Engineer: The target is a DsrE family protein from Bacillales, possibly just one domain of it, and the binder is a 69-residue minibinder.

Target sequence: MVADKFLIVIQANQQDVGKAVHGLLYGQELYEAGCEVEIVFDGLGTQWPDEFGKPEHPFHALFKQVMKSGIIKGGCQACSGFFEVAEQIENAGIPLIGNEGSGGHIPFGQYVKDGFLPIVL

Starting binder sequence: DNYYDRFAVRMFRLNMDDLRYDADLDADLKEDARRYAEKPYDYFVKNFPGPRAVAKLRALYDDVRDYLQ

A model of the two together, with the target as the first chain:
């Protein structure tokens, strides 16, 4: 079986900008290769939309480029509430995702059942 | 140039192109854009201090500053 659907979960904290940036780079590369890609920010990674949204951030333009592809699909609703970044995520143009069936978290199991290969950074 | 030096230059070029584009659309951005260029520049020079990479980063930085006046 050859994977062609990818869920990229960015959990890297602020001390590991390299992992967060590579989540964006891998997602964009897979998308340009014709794969179905969804990038989500989860856990401590819910802080990245606010950081990348700052015009002076070194990876701001990369973030905008990946946003234009439409593959950044959400931030975890429960986690963004916990870290108090929900408004910042929505201000970056990213919806909050989570529902009762997932406890307000990313519906990870459903992604896997839908054929997505998860990559967690 | 190694992979990380080329990556740093590529990312900074993307930032500077974005600032030129945004400044063309919003003349009020020009003063802020000088600040928005400086922080990425300092970041990439600090973390990728190879002389050839620094020279390329500086050239990109100087070009955008001239464009923004």
């Amino acid at each position: 079986m050859v994977a062609d659907k990818f869920l990229i979960v960015i959990q890297a904290n602020q001390q590991d900008v390299g992992k967060a940036v590579h989540g964006l780079l891998y997602g964009q590369e897979l998308y340009e290769a014709g794969c179905e890609v969804e990038i989500v920010f989860d856990g401590l990674g819910t802080q990245w939309p606010d950081e990348f949204g700052k015009p002076e951030h070194p990876f701001h333009a990369l973030f905008k480029q990946v946003m234009k592809s439409g593959i950044i699909k959400g931030g975890c609703q429960a986690c963004s509430g916990f870290f108090e970044v929900a408004e910042q995520i929505e201000n970056a143009g990213i919806p909050l995702i989570g529902n009762e069936g997932s406890g307000g978290h990313i519906p990870f199991g459903q992604y896997v059942k839908d054929g997505f290969l998860p990559i967690v950074l | 140039d190694n992979y990380y030096d080329r990556f740093a230059v590529r990312m900074f070029r993307l930032n500077m192109d974005d600032l030129r584009y945004d400044a063309d659309l919003d003349a009020d951005l020009k003063e802020d854009a000088r600040r928005y260029a400086e922080k990425p520049y300092d970041y990439f020079v600090k973390n990728f201090p190879g002389p050839r990479a620094v020279a390329k980063l500086r050239a990109l930085y100087d070009d955008v500053r001239d464009y923004l006046q």

What does the site look like?

Analyst: It combines a target loop, P55 through F59, with the helical residues V21, L25, H60, A61, L62, K64 and Q65. The binder's first helix lays F7, M11 and L14 across target L25, F59, A61 and L62. Binder N15 hydrogen-bonds to the backbone of P58 and A61, while D18 and D22 form salt bridges with target K64. The binder's second helix covers the loop with Y36, K39, P40, Y43 and F44. All structures and binding effects here are computed, and none has been measured.

Engineer: What does N15Y+D22W+F44V do to the interaction with the target?

Analyst: It is predicted to loosen it greatly, leaving no reliable bound structure. The variant gives up N15's backbone hydrogen bonds, D22's charge beside target K64, and the ring that covers target P58 and F59. Any of these losses could matter.

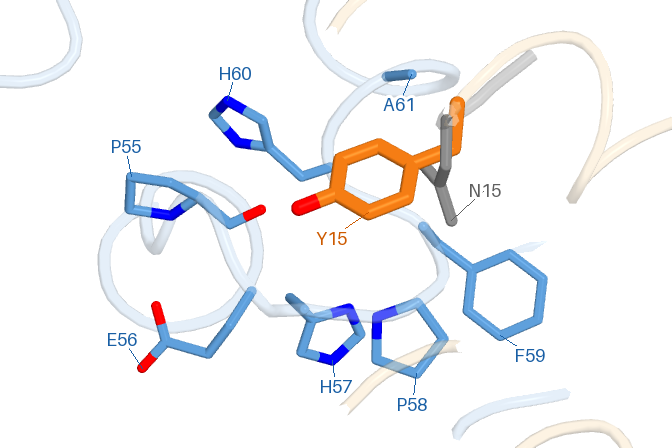
N15Y laid onto the parent's pose near target P58 and A61, with the old side chain gray, the new one orange and target residues blue. Only one of the repeated predictions is pictured each time, with dashes for its possible hydrogen bonds; the text follows the consensus of the predictions, so the two can differ.

Engineer: Is it correct to say that P40I outperforms the parent sequence?

Analyst: Yes, it is predicted to bind better, and it becomes the parent sequence. Isoleucine touches target E56 and P58, just as proline does, while binder N15 trades its hydrogen bond to A61 for close contact with that residue. The contacts offer no clear explanation. Isoleucine may suit the helix better, since it restores a backbone NH and remains nonpolar.

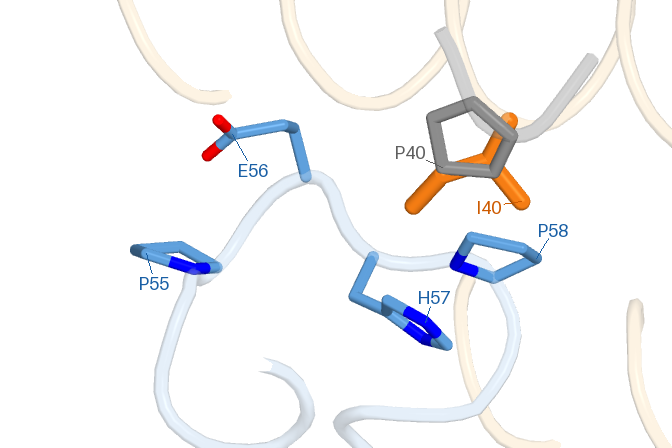
P40I beside target E56 and P58.

Engineer: Evaluate Y36P+Y43D+F44D: better binder, worse binder, or equivalent?

Analyst: A much worse binder by prediction, with no dependable pose. The aromatic rings covering target P55, E56, P58 and F59 all disappear. Aspartates are costly to bury against nonpolar side chains, and proline may distort the helix, but their effects cannot be separated.

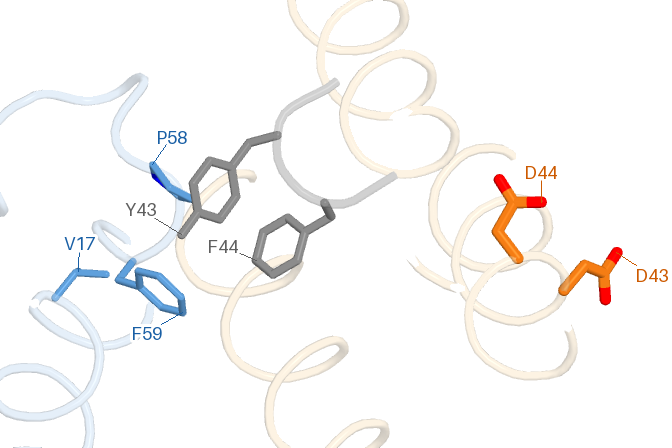
Y43D and F44D laid onto the parent's pose near target P58 and F59.

Engineer: Would Y36E be preferred over the parent sequence?

Analyst: No, the parent is expected to bind far better. Glutamate still reaches target P55 and E56, but it puts a negative charge near E56. Repulsion may contribute, as may the loss of tyrosine's broad, flat surface against the loop.

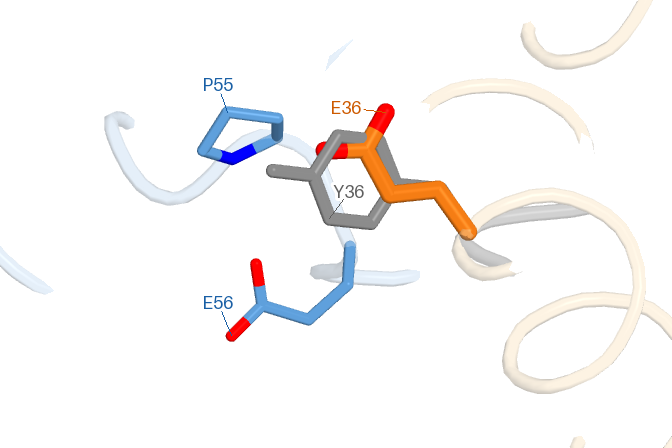
Y36E beside target P55 and E56.

Engineer: What does I40R do to the interaction?

Analyst: It loosens it sharply in the prediction, and no convincing complex forms. Arginine might seem a natural partner for target E56, but I40 also rests against P58. A long, charged side chain probably fits poorly where a compact, nonpolar one sits.

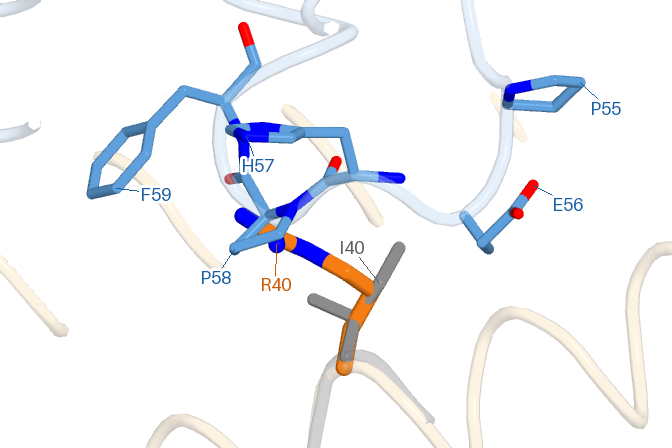
I40R laid onto the parent's pose near target E56 and P58.

Engineer: Does Y43W+F44Y+V64L outperform the parent sequence?

Analyst: It does in the prediction, so this variant becomes the parent sequence. W43 keeps the contacts with target P58 and F59 using a larger ring. Y44 stays against P58 and gains a hydrogen bond to its backbone, though it no longer touches F59, and I40 loses contact with P58. Binder position 64 has no lasting target contact before or after. The wider ring and new hydrogen bond are plausible contributors, but no mutation can be credited alone.

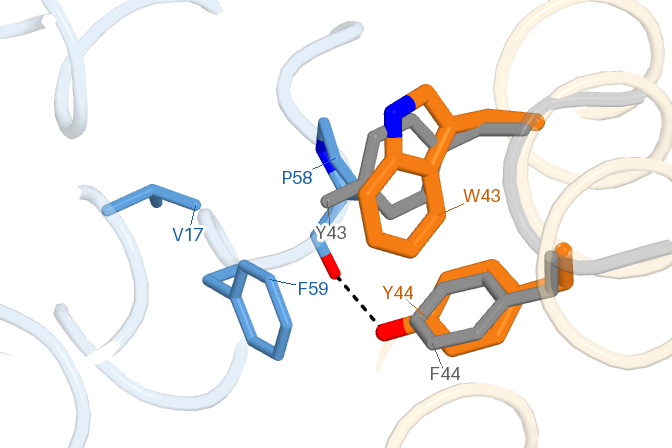
Y43W and F44Y beside target P58 and F59.

Engineer: Is M11E+Y36R+Y44L a better, worse or equivalent binder?

Analyst: Far worse, according to the prediction, which finds no trustworthy pose. M11 normally nestles against target F59 and L62, an unfavorable setting for a carboxylate. Arginine also replaces the ring beside P55, and leucine cannot make Y44's hydrogen bond. Any or all may be responsible.

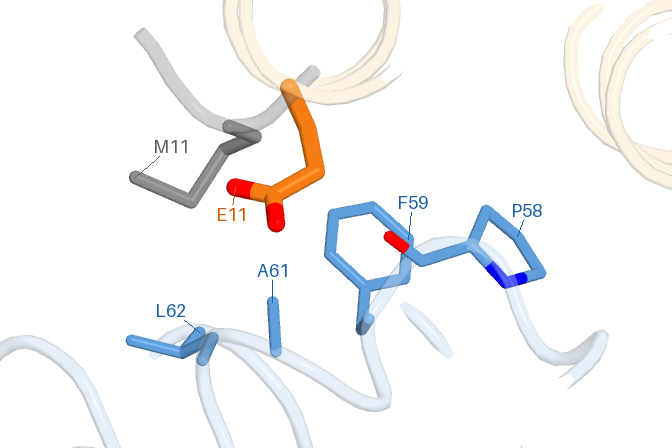
M11E near target F59 and L62.

Engineer: Would Y44K be preferred for engaging the target?

Analyst: No, the parent is predicted to bind much better, and the variant has no well-defined placement. Tyrosine both leans on target P58 and hydrogen-bonds to its backbone. Lysine can donate hydrogen bonds too, but it is flexible and charged, so the position seems to need more than a donor.

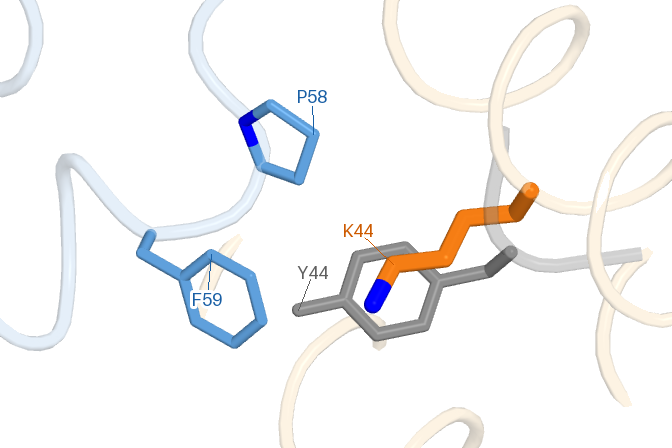
Y44K near target P58 and F59.

Engineer: How does L14D+N15F+D18Y affect the interaction?

Analyst: The modelled interaction is far looser, with no reliable docking arrangement. Aspartate replaces a leucine lying against target A61 and L62. Phenylalanine cannot make N15's hydrogen bonds to the P58 and A61 backbone, both present in the current parent, and tyrosine removes D18's salt bridge with K64. Each is a plausible cause.

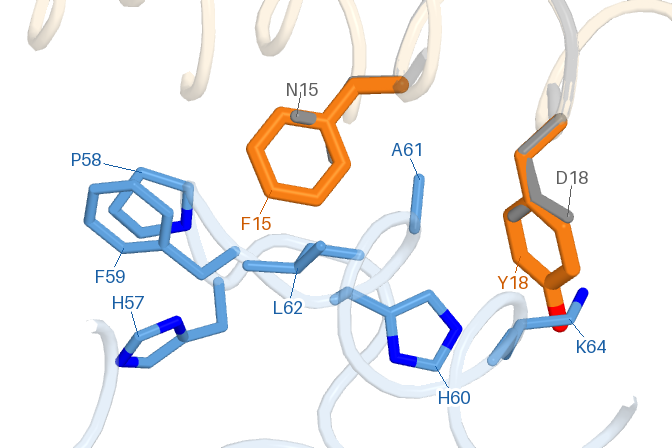
N15F and D18Y laid onto the parent's pose near target P58, A61 and K64.

Engineer: Is it correct that D63E outperforms the parent sequence?

Analyst: No, predicted performance is on par, and the parent stays. Binder position 63 lies on the third helix, and neither acid makes a lasting target contact. The mutation keeps the charge and adds only a methylene group.

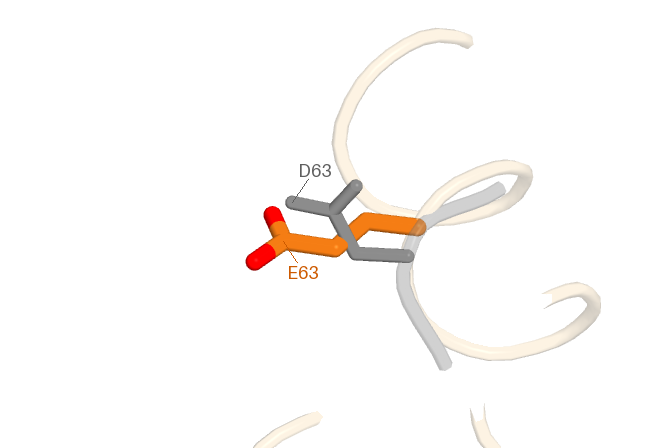
D63E, with no target residue close enough to be drawn.

Engineer: Evaluate D18Y+R35F+I40Y against the parent sequence.

Analyst: It is predicted to be a much worse binder, and its position on the target is unresolved. D18Y gives up a salt bridge with target K64, while I40Y brings a bulky ring to the spot beside E56. Binder R35 has no regular target contact to lose. Lost charge pairing or crowding could explain the result.

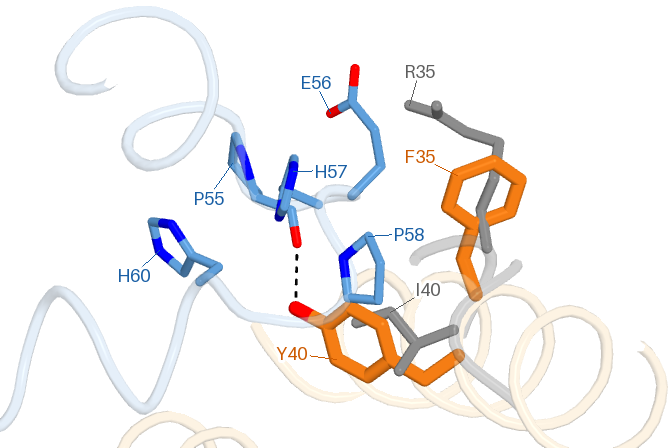
I40Y and R35F, with the target loop around E56 and P58.

Engineer: Would R10D+L25A+D63E be preferred over the parent sequence?

Analyst: No, neither is expected to bind better, so the parent is kept. Binder positions 10 and 25 on the first helix and 63 on the third make no sustained target contact in either form. That probably explains why even a charge reversal is tolerated.

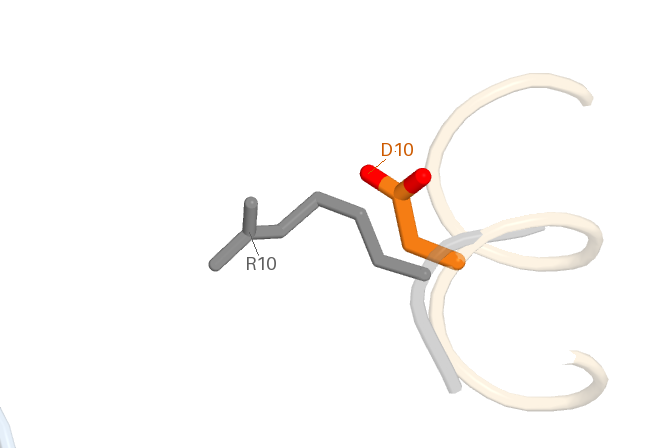
R10D, with no target residue near enough to be shown.

Engineer: What does M11V+I40Y+Y44W do to the interaction?

Analyst: It is predicted to loosen it severely, leaving no credible complex. Valine has less reach than methionine toward target F59 and L62. Tyrosine adds bulk beside E56, and tryptophan lacks the hydroxyl available to Y44 for bonding to the P58 backbone. All three are hydrophobic to some degree, so shape may be the difficulty.

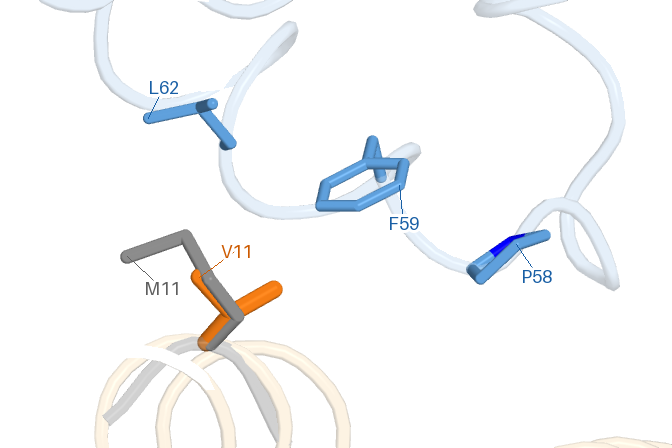
M11V laid onto the parent's pose near target F59 and L62.

Engineer: Does F7V outperform the parent sequence?

Analyst: No, the two are predicted to be on par, and F7 stays. Phenylalanine rests against target L25 and F59, whereas valine only grazes L25. Those contacts apparently add little, perhaps because M11 and W43 also cover F59.

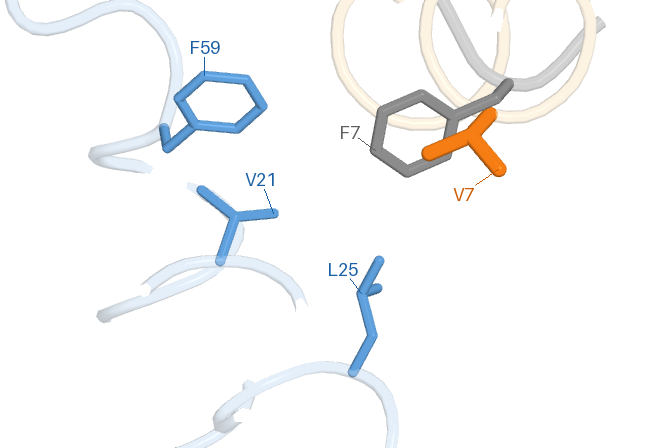
F7V near target V21, L25 and F59.

Engineer: Is I40K a better, worse or equivalent binder?

Analyst: Much worse by prediction, with no settled place on the target. Isoleucine lies against target E56, yet lysine, like arginine, fails to profit from the opposite charge. Both results suggest that this spot suits a compact, nonpolar side chain.

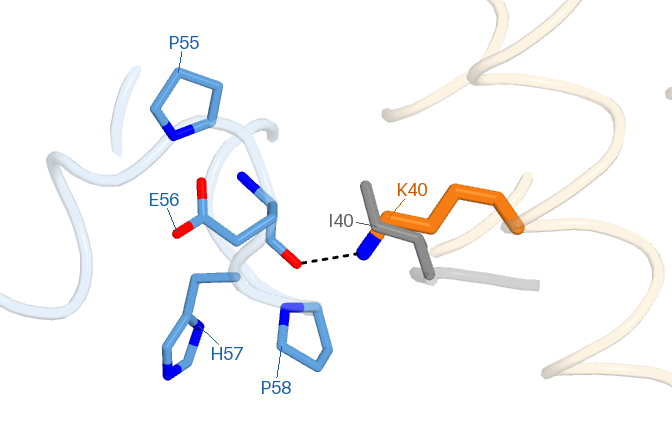
I40K near target E56 and P58.

Engineer: Would M11V+D18E+Y36R be preferred over the parent sequence?

Analyst: No, the parent is computed to bind far better. V11 keeps target F59 but loses L62. E18 preserves the salt bridge with K64 but loses A61, and R36 touches P55 without engaging E56. Binder D22 also loses its salt bridge, and N15 its close fit against A61. The interface thins in several places, with no single cause isolated.

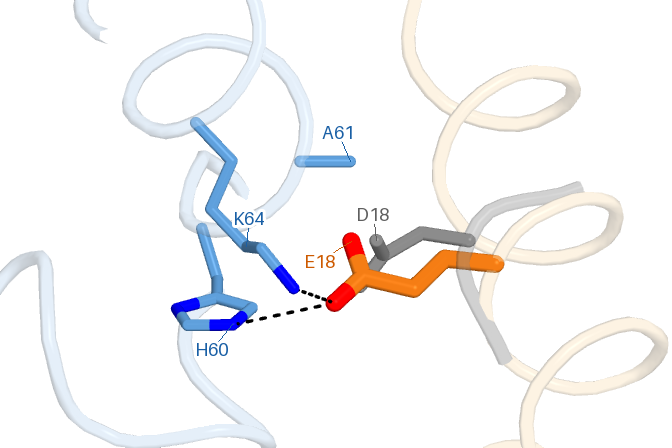
D18E near target H60, A61 and K64.

Engineer: What does F7K+L14M+Y44H do to the interaction?

Analyst: It is predicted to loosen it greatly. K7 keeps target L25 and gains a hydrogen bond to target H22, but leaves F59. M14 retains A61 and L62 and also reaches Q65. H44 still touches P58 without the backbone hydrogen bond, and binder N15 no longer sits snugly against A61. The new contacts apparently fail to offset the losses, though no one mutation can be blamed.

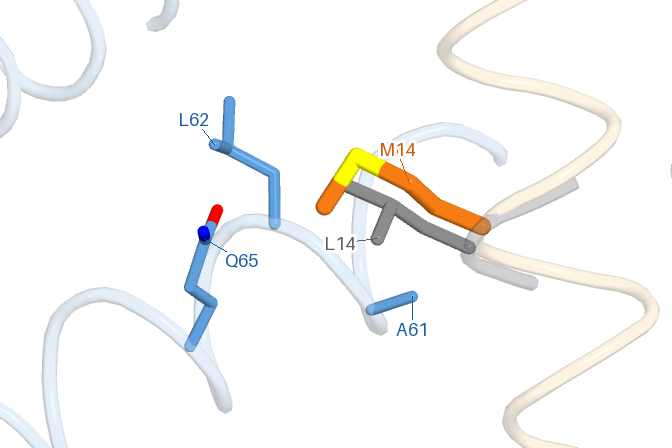
L14M beside target A61, L62 and Q65.

Engineer: Is it correct to say that K30R outperforms the parent sequence?

Analyst: No, predicted binding is about the same, and K30 stays. This position on the binder's second helix has no persistent target contact with either side chain, and the positive charge is preserved.

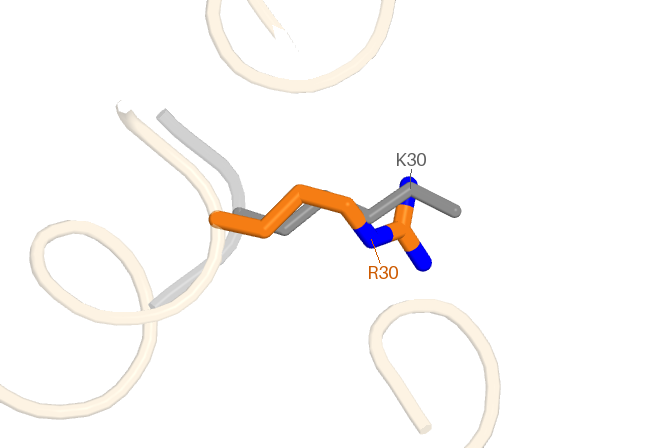
K30R, with no target residue close enough to appear.

Engineer: Evaluate Y36K: better binder, worse binder, or equivalent?

Analyst: A far worse binder in the prediction. Lysine still touches target P55 and E56 but forms no salt bridge, and binder N15 loses its close fit against A61. Since both glutamate and lysine do badly here, repulsion alone cannot be the explanation. Tyrosine's flat ring against the loop is probably what matters.

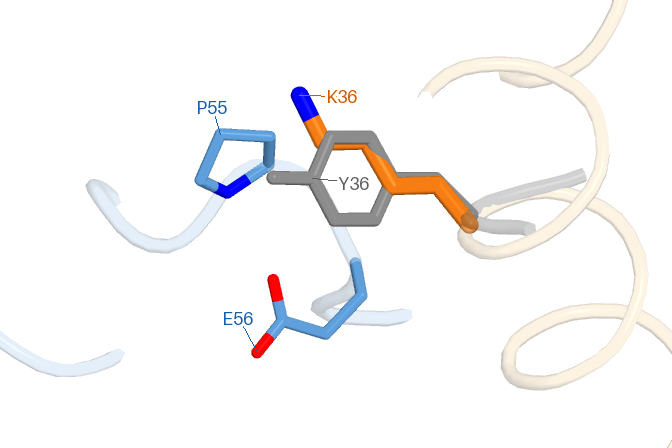
Y36K beside target P55 and E56.

Engineer: Which design is best overall?

Analyst: The one carrying P40I+Y43W+F44Y+V64L. It is predicted to bind far better than the starting design, and its interface is modelled with confidence.

Final binder sequence: DNYYDRFAVRMFRLNMDDLRYDADLDADLKEDARRYAEKIYDWYVKNFPGPRAVAKLRALYDDLRDYLQ

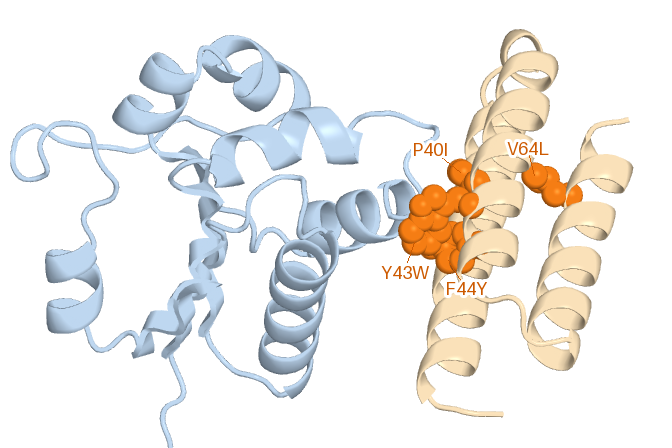
The whole final complex, with the target pale blue, the binder pale orange and the side chains that differ from the start as orange spheres.

Engineer: What does this target want from a binder?

Analyst: The predictions favor aromatic and nonpolar side chains over the target's P55 to F59 loop. Binder Y36 covers P55 and E56, a compact I40 sits beside E56, W43 covers P58 and F59, and Y44 both touches P58 and hydrogen-bonds to its backbone. The support for W43 comes only from combined mutations.

On the binder's first helix, they favor keeping nonpolar M11 and L14 against target F59, A61 and L62, N15 for hydrogen bonds to the target backbone, and acidic D18 and D22 opposite target K64. These too change only in combinations, so their individual importance is uncertain. Binder position 7 tolerates valine, and the substitutions at 10, 25, 30 and 63 make little predicted difference.

The clearest thing to avoid is a charged side chain at binder positions 36, 40 or 44. Even with target E56 nearby, every such single mutation is predicted to bind far worse.